The target is a thioesterase from Pseudomonadota: MGHMNVMYYINFFDQASCHALSACGYKWTEMGDQNMGFADVKHTVEYKGEQKVGSPIVVESCVTRRGRTSLTLKHRMTNAETGELAATMEVITIHFDLAARKPVPLREDTIELIDSLLVENPED

The starting binder is a nanobody, numbered sequentially along its chain: DVQLVESGGGLVQAGGSLRVSCAASGRTSRIGIMGWFRQAPGKEREFVAAINWHGDDTYYADSVKGRFTISRDSAKNTVYLQMNSLKPEDTAVYYCAASNYLFVIGPPLPSSMDYWGQGTQVTVSS

Backbone model:
Amino acid sequence: MGHMNVMYYINFFDQASCHALSACGYKWTEMGDQNMGFADVKHTVEYKGEQKVGSPIVVESCVTRRGRTSLTLKHRMTNAETGELAATMEVITIHFDLAARKPVPLREDTIELIDSLLVENPED
Amino acid sequence: DVQLVESGGGLVQAGGSLRVSCAASGRTSRIGIMGWFRQAPGKEREFVAAINWHGDDTYYADSVKGRFTISRDSAKNTVYLQMNSLKPEDTAVYYCAASNYLFVIGPPLPSSMDYWGQGTQVTVSS
Repeated sequence: MGHMNVMYYINFFDQASCHALSACGYKWTEMGDQNMGFADVKHTVEYKGEQKVGSPIVVESCVTRRGRTSLTLKHRMTNAETGELAATMEVITIHFDLAARKPVPLREDTIELIDSLLVENPED
Repeated sequence: DVQLVESGGGLVQAGGSLRVSCAASGRTSRIGIMGWFRQAPGKEREFVAAINWHGDDTYYADSVKGRFTISRDSAKNTVYLQMNSLKPEDTAVYYCAASNYLFVIGPPLPSSMDYWGQGTQVTVSS
């Protein structure tokens, strides 16, 4: 099959989520040391056009909402050769204490940063 | 509400070096990506280099890889492009650009940039 399957899109978007969380102050290595993480509770994916396996792509991310324990992220995948939008994904993810297995508030020291990064209406 | 001002352009001989800078002012807290594009006469604007503001990731066009280095000074809200081993083909107007996107994987597209500077001329003589 010469087209990207759904798992290719999800894999790129998962990578993008890790980077977006790091930019929000949640680096993977530090979260592991602290037994903390994020758990995705909802994905909304829109597929805008078929892409061949191996197509050059660009993924751009933003944070669109902050809750007490949650972040909403939006990712946008574009074909780097044609400039056409390939897919989008909205992610709702929850800050999570892995030992207690419970949602916890976002860290106080990240709130001002996250709020400064919010994009209310990403138009693409 | 974000202004980008480029400086440091000029005339340089082939093989030489030049450093251009871009200072951001205004509501800069929303900027997550900054970078450089260039446009030669009669050609379309093309990507040169970008840096994710909240990480160490950088991206370069193949034509400049190994010769150009993008860096940032967070305290001054400024990015720099160090251009070494300059060639006549590097002659262009260099535009600073910034985006409200938080992070990018891959070279950002011009259409993804929310803010643009006025440009600074770089001329490389043979």

Nothing here is measured in a laboratory: the structures are predicted, and every effect is judged by a computed interface score.

The first design has two mutations in the binder's CDR3 loop, serine in place of Val104 and asparagine in place of Ser112. The valine packs against target Glu60, and the serine hydrogen-bonds to the same residue. By the score, the design is superior to the start and becomes the current lead. Ser104 only grazes the target, whereas Asn112 keeps the Glu60 bond and adds others to target Thr78 and Arg76. The longer amide plausibly bridges this polar patch better, although neither mutation is tested alone.

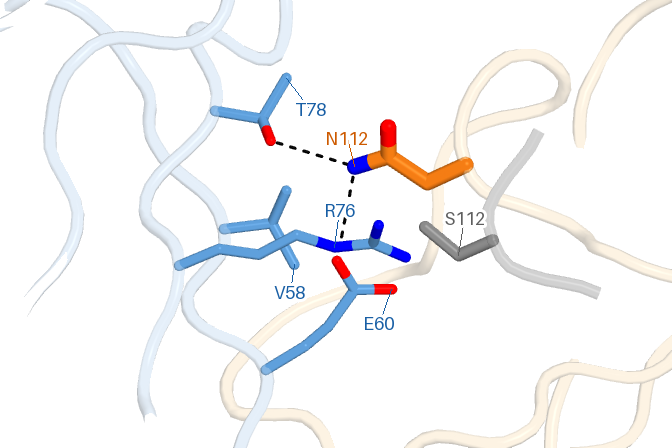
Asparagine (orange) in place of Ser112 (gray), with target Val58, Glu60, Arg76 and Thr78 (blue). Only one of the repeated predictions is pictured each time, with dashes for its possible hydrogen bonds; some don't hold up in repeat predictions, and the text doesn't count them.

The second design puts glutamate in place of Leu102, a CDR3 residue that rests on target Ala23, Cys62 and Leu117 and forms a backbone hydrogen bond with Ser61. It is far inferior to the current lead. No reliable pose is predicted, probably because a carboxylate is costly to bury among nonpolar side chains.

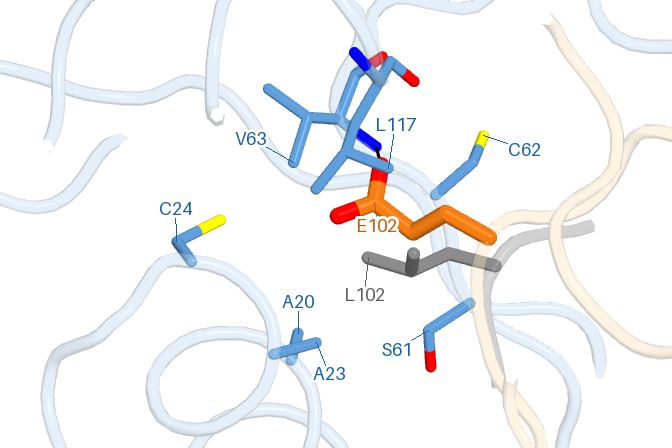
Glutamate in place of Leu102, with target Ala20, Ala23, Cys62 and Leu117.

Next come tryptophan in place of Tyr101 and methionine in place of Leu102. The tyrosine lies across target Glu60 to Cys62, Arg76 and Pro122 and bonds to the Glu123 backbone, while the leucine occupies the nonpolar patch. The score finds this pair far superior, and both mutations enter the current lead. Trp101 extends the ring's coverage to target Lys74 and His75, and Met102 settles on Ala20, Ala23 and Ser61. Binder Ser104 also gains a backbone bond to target Val59, while Phe103 loses its bond to Ser61. The broader ring may help, but its share cannot be separated from the methionine's.

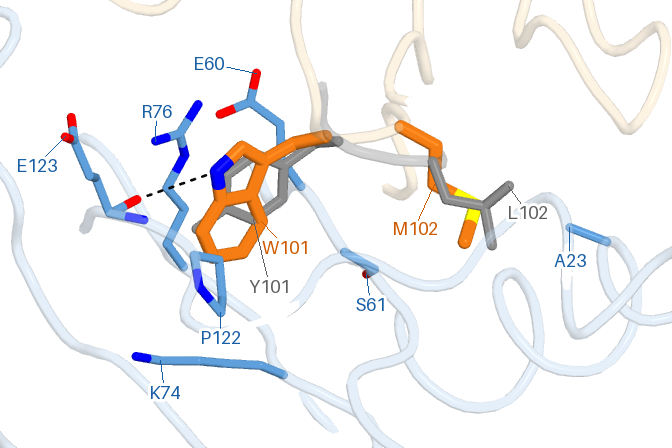
Tryptophan in place of Tyr101 and methionine in place of Leu102, with target Ala23, Glu60, Lys74, Arg76 and Pro122.

Further along CDR3, a design carries tyrosine in place of Phe103 and alanine in place of Ile105. The phenylalanine scarcely meets the target; the isoleucine contacts target Phe12, Gln15 and Val59. The result is level with the current lead, which is kept. Tyr103 hydrogen-bonds to target His19 and Ser61, while Ala105 retains only a backbone bond to Val59. Gains and losses may cancel, or neither side chain may matter much.

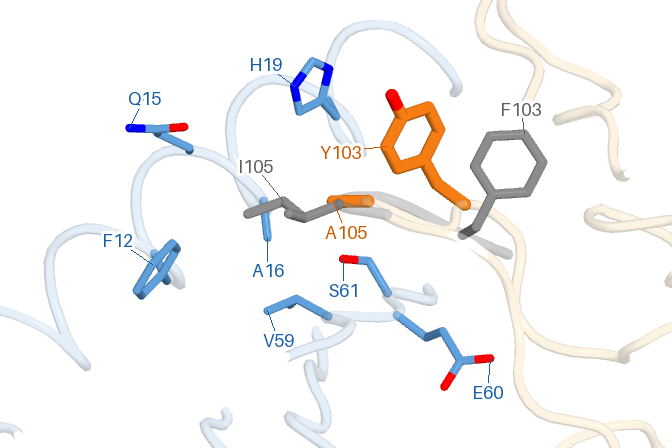
Tyrosine in place of Phe103 and alanine in place of Ile105, with target Phe12, Gln15, His19 and Val59.

Lysine in place of Trp101 is then combined with threonine in place of Leu109. The tryptophan spans two target strands, and the leucine, also in CDR3, covers target Val58, Thr78 and Ala80. This design is far inferior and yields no dependable pose. Either mutation could be responsible: both remove nonpolar surface, and the lysine would bring positive charge near target Lys74 and Arg76.

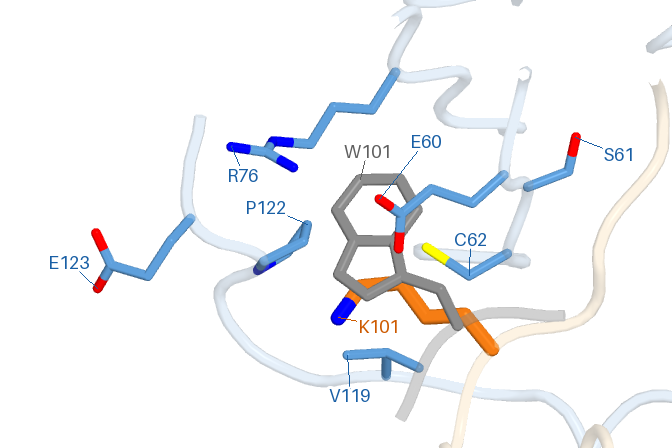
Lysine in place of Trp101, with target Glu60, Cys62, Arg76 and Pro122.

The following design has only isoleucine in place of Ser104, which sits against target Ala16 and His19 and hydrogen-bonds to His19, Val59 and Ser61. By the score it is far inferior. Ile104 lies against target Val58 and Glu60 instead, with none of those bonds. A branched, nonpolar side chain seems to fit poorly between the target's helix and strand.

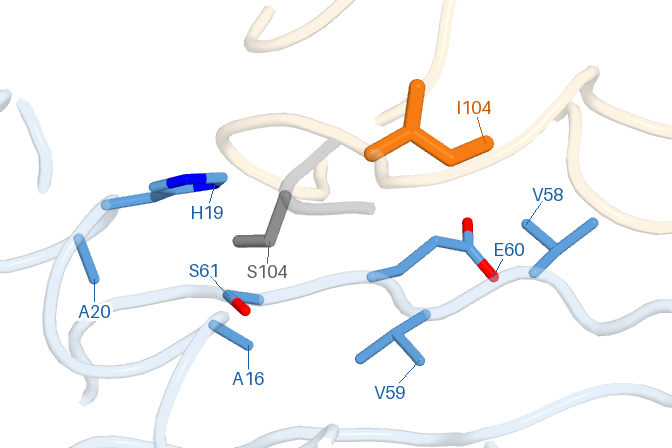
Isoleucine in place of Ser104, with target Ala16, His19, Val58, Val59 and Glu60.

Near the base of CDR3, lysine is tried in place of Ser99, which only brushes target Arg76. The design proves far inferior to the current lead. Lys99 reaches target Glu60, but binder Asn112 loses Arg76 and Leu109 loses Val58. The longer side chain probably crowds the neighbouring contacts.

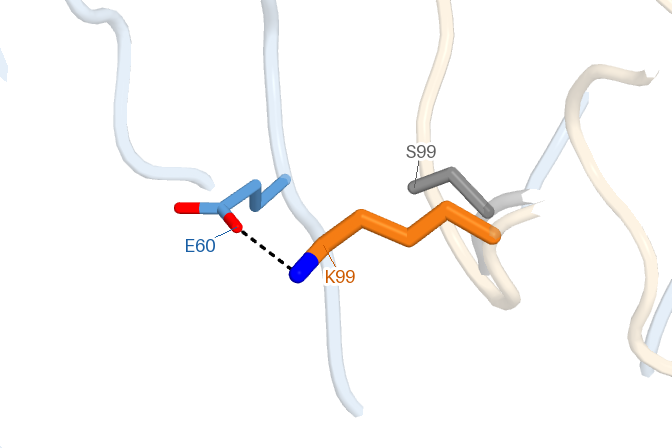
Lysine in place of Ser99, with target Glu60 and the old binder laid onto the new pose.

Another design pairs tyrosine in place of Ser104 with alanine in place of Leu109, altering the contacts with target His19 and Ser61 and the cover over Val58, Thr78 and Ala80. The score rates it far inferior. Tyr104 keeps the backbone bond to target Val59 but none to Ser61, Ala109 hardly reaches Ala80, and binder Asn112 parts from Arg76. An oversized ring, the lost leucine packing, or both could explain this.

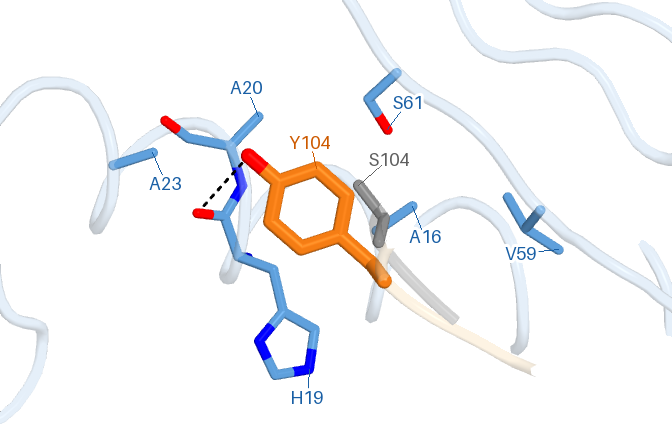
Tyrosine in place of Ser104, with target Ala16, His19, Val59 and Ser61.

Glutamine in place of Ser104 again changes the residue bonded to target His19, Val59 and Ser61. The design is comparable to the current lead, and serine stays. Gln104 preserves the Val59 backbone bond and lies along target His19, Glu60 and Ser61. The serine hydroxyl thus appears dispensable, and a flexible polar chain can be accommodated where isoleucine is not.

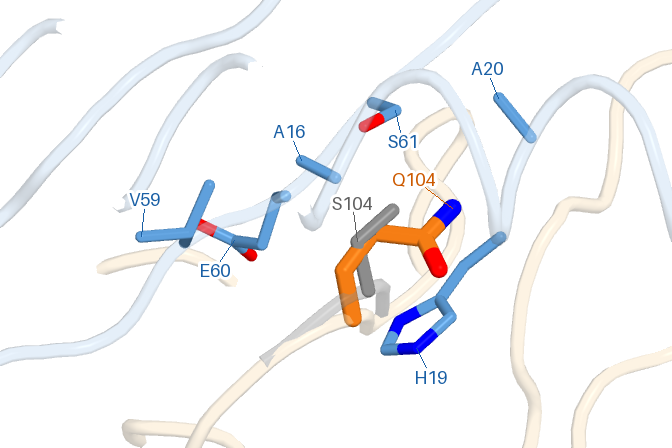
Glutamine in place of Ser104, with target His19, Val59, Glu60 and Ser61.

Glutamine is next put in place of Asn112, which bonds to target Glu60, Thr78 and Arg76. This design is inferior by the score. Gln112 still bonds to Arg76 and Thr78 but merely touches Glu60, suggesting that one extra methylene carries the amide out of position.

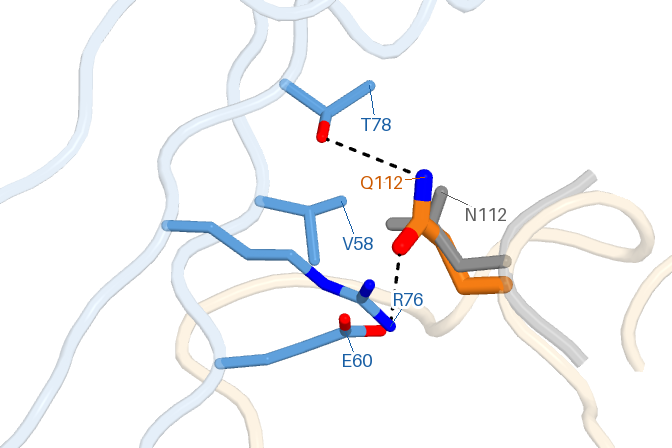
Glutamine in place of Asn112, with target Glu60, Arg76 and Thr78.

A further design has glutamine in place of the lightly engaged Phe103 and alanine in place of Ile105, which contacts target Phe12, Gln15 and Val59. It is superior and becomes the current lead. Gln103 makes only glancing contact, while Ala105 keeps its backbone bond to target Val59 and, like binder Ser104, now packs against that residue. The earlier Tyr103 design also had Ala105, so glutamine is favoured over tyrosine in this setting. A polar, nonaromatic residue may let the loop settle closer, though the contacts offer little evidence.

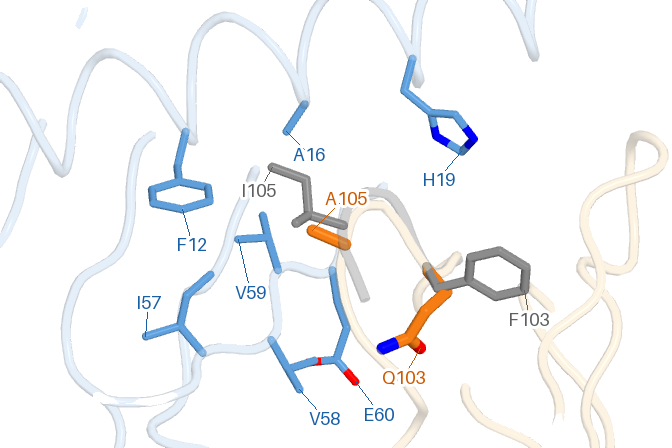
Glutamine in place of Phe103 and alanine in place of Ile105, with target Phe12, His19, Val59 and Glu60.

Valine then goes in place of Pro107, a CDR3 residue that just skims target Val58. The score is superior, and the valine joins the current lead. Its own contact is equally faint, but binder Ser29 in CDR1 now touches target Ser116 and bonds to its backbone. Removing the proline's constraint may adjust the loop; local contacts do not explain the gain.

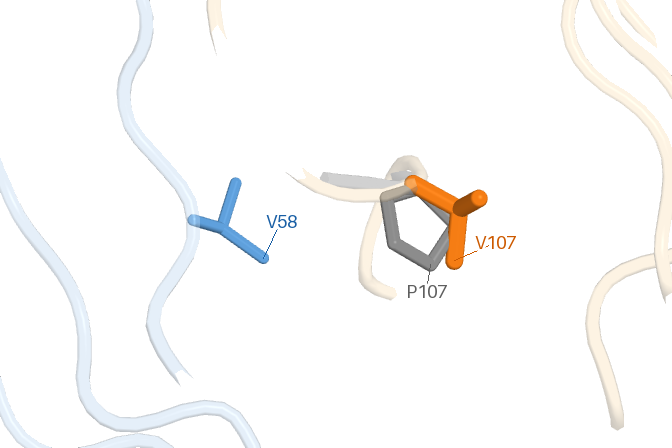
Valine in place of Pro107, with target Val58.

In CDR1, serine in place of Arg30 alters a residue hydrogen-bonded to the backbone of target Leu118. The score is essentially unchanged, and arginine is retained. Ser30 loses the bond and hardly meets the target, so this peripheral contact seems to contribute little.

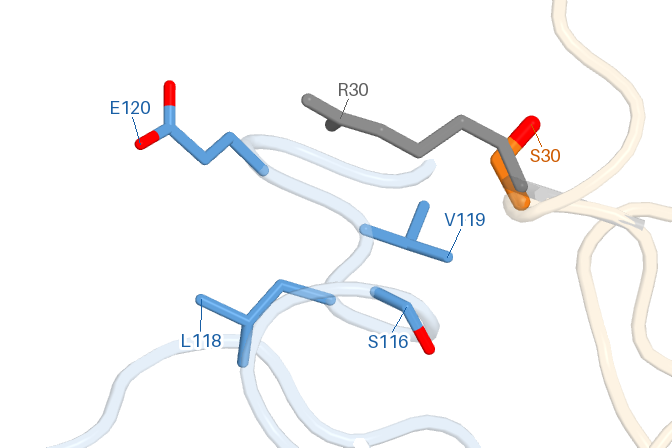
Serine in place of Arg30, with target Ser116, Leu118 and Val119.

Asparagine in place of Ser29 and lysine in place of Arg30 change the residues bonded to the backbones of target Ser116 and Leu118. The design ties with the current lead and is not carried forward. Lys30 preserves its bond and Asn29 does not, which casts doubt on the Ser29 bond as the source of the gain with Val107.

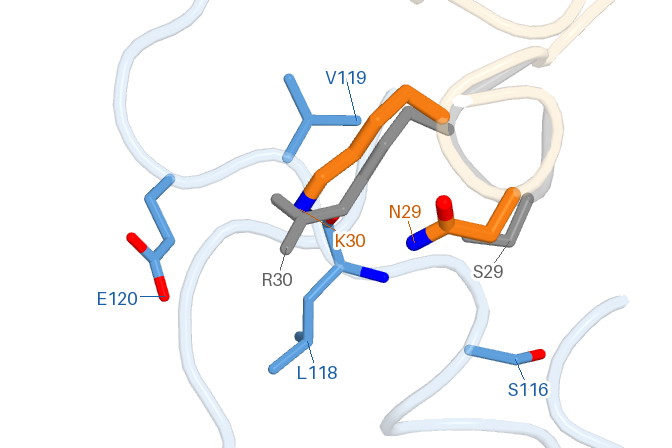
Asparagine in place of Ser29 and lysine in place of Arg30, with target Ser116, Leu118 and Val119.

Back in CDR3, lysine is put in place of Met102, which packs against target Ala20, Ala23 and Ser61. The outcome is far inferior. The pose shifts, and Lys102 keeps its Ser61 backbone bond but reaches toward target Leu117, Val119 and the Ser116 backbone. Together with the glutamate result, this suggests that the nonpolar patch disfavours either charge.

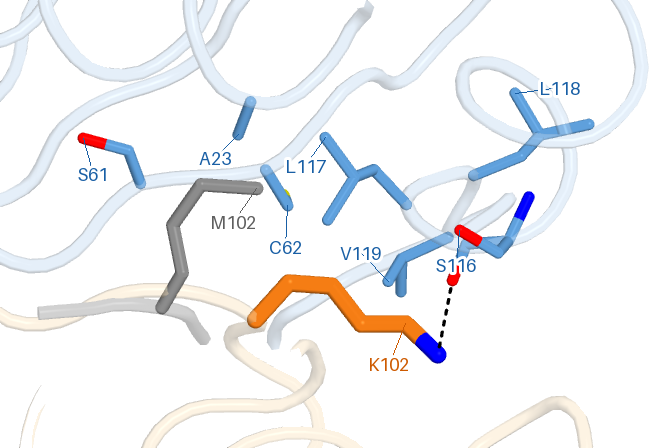
Lysine in place of Met102, with target Ala23, Ser61, Ser116, Leu117 and Val119.

Phenylalanine in place of Ser99, at the fringe of target Arg76, is tested with lysine in place of Leu109, which covers target Val58, Thr78 and Ala80. By the score, the pair is far inferior. Phe99 presses on target Glu60, Lys109 retains only Val58, and binder Asn112 loses its bond to Arg76. Crowding at position 99 and reduced packing at 109 are both plausible causes.

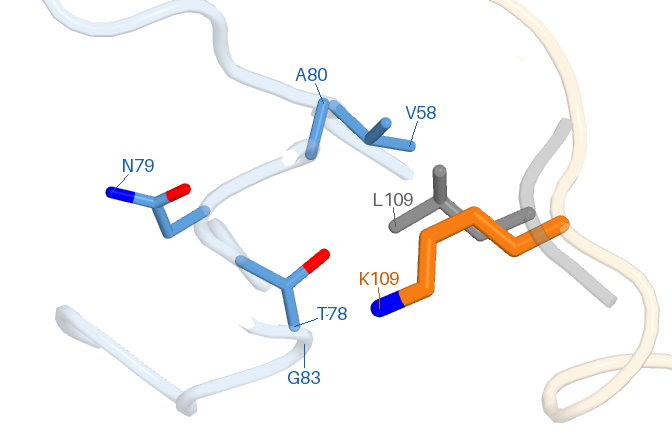
Lysine in place of Leu109, with target Val58, Thr78 and Ala80.

Arginine in place of Ser99 is paired with threonine in place of Ser104. The first serine grazes target Arg76; the second now rests on Ala16 and Val59. The design is inferior to the current lead. Arg99 forms a salt bridge with target Glu60 but approaches the like-charged Arg76. Thr104 adds hydrogen bonds to target Val59 and Ser61, while binder Trp101 loses its bond to Glu123. Bulk at 99 or branching at 104 may outweigh the new bonds, but the two effects cannot be separated.

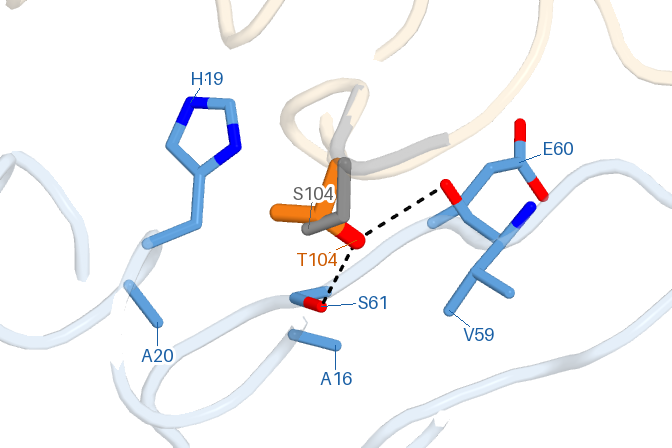
Threonine in place of Ser104, with target Ala16, His19, Val59 and Ser61.

The best design overall is the one that introduces Val107, and it also carries Trp101, Met102, Gln103, Ser104, Ala105 and Asn112. It is far superior to the start by the score, with a confidently predicted interface.

Its sequence is: DVQLVESGGGLVQAGGSLRVSCAASGRTSRIGIMGWFRQAPGKEREFVAAINWHGDDTYYADSVKGRFTISRDSAKNTVYLQMNSLKPEDTAVYYCAASNWMQSAGVPLPSNMDYWGQGTQVTVSS

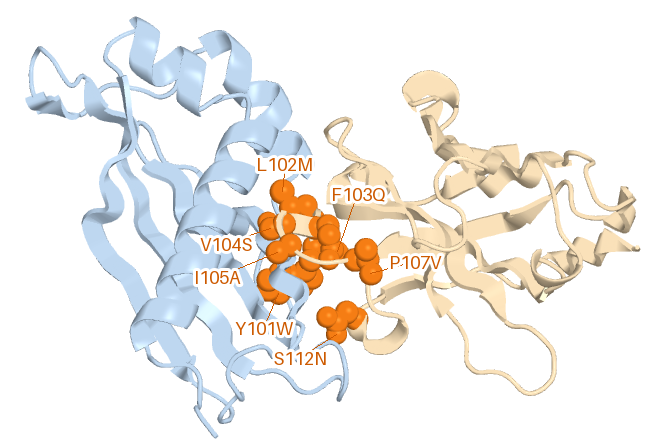
The final complex, with the target in pale blue, the binder in pale orange and side chains that differ from the start as orange spheres.

For this target, the predictions favour a CDR3 that pairs its backbone with target Val59 and Ser61, through binder positions 102, 104 and 105. Around that pairing they favour a broad aromatic at 101 over target Glu60, Lys74 and Arg76, an uncharged hydrophobic residue at 102 against Ala20 and Ala23, and asparagine at 112 to link Glu60, Arg76 and Thr78. Leucine at 109 appears worth keeping over target Val58, although it is never changed alone. Serine or glutamine suits binder position 104, glutamine at 103 works with alanine at 105, and valine is preferred to proline at 107. The CDR1 positions 29 and 30 tolerate the polar replacements tried. The predictions argue against charge at 102, isoleucine at 104, a longer amide at 112 and, with single-mutation evidence only for lysine, large side chains at 99.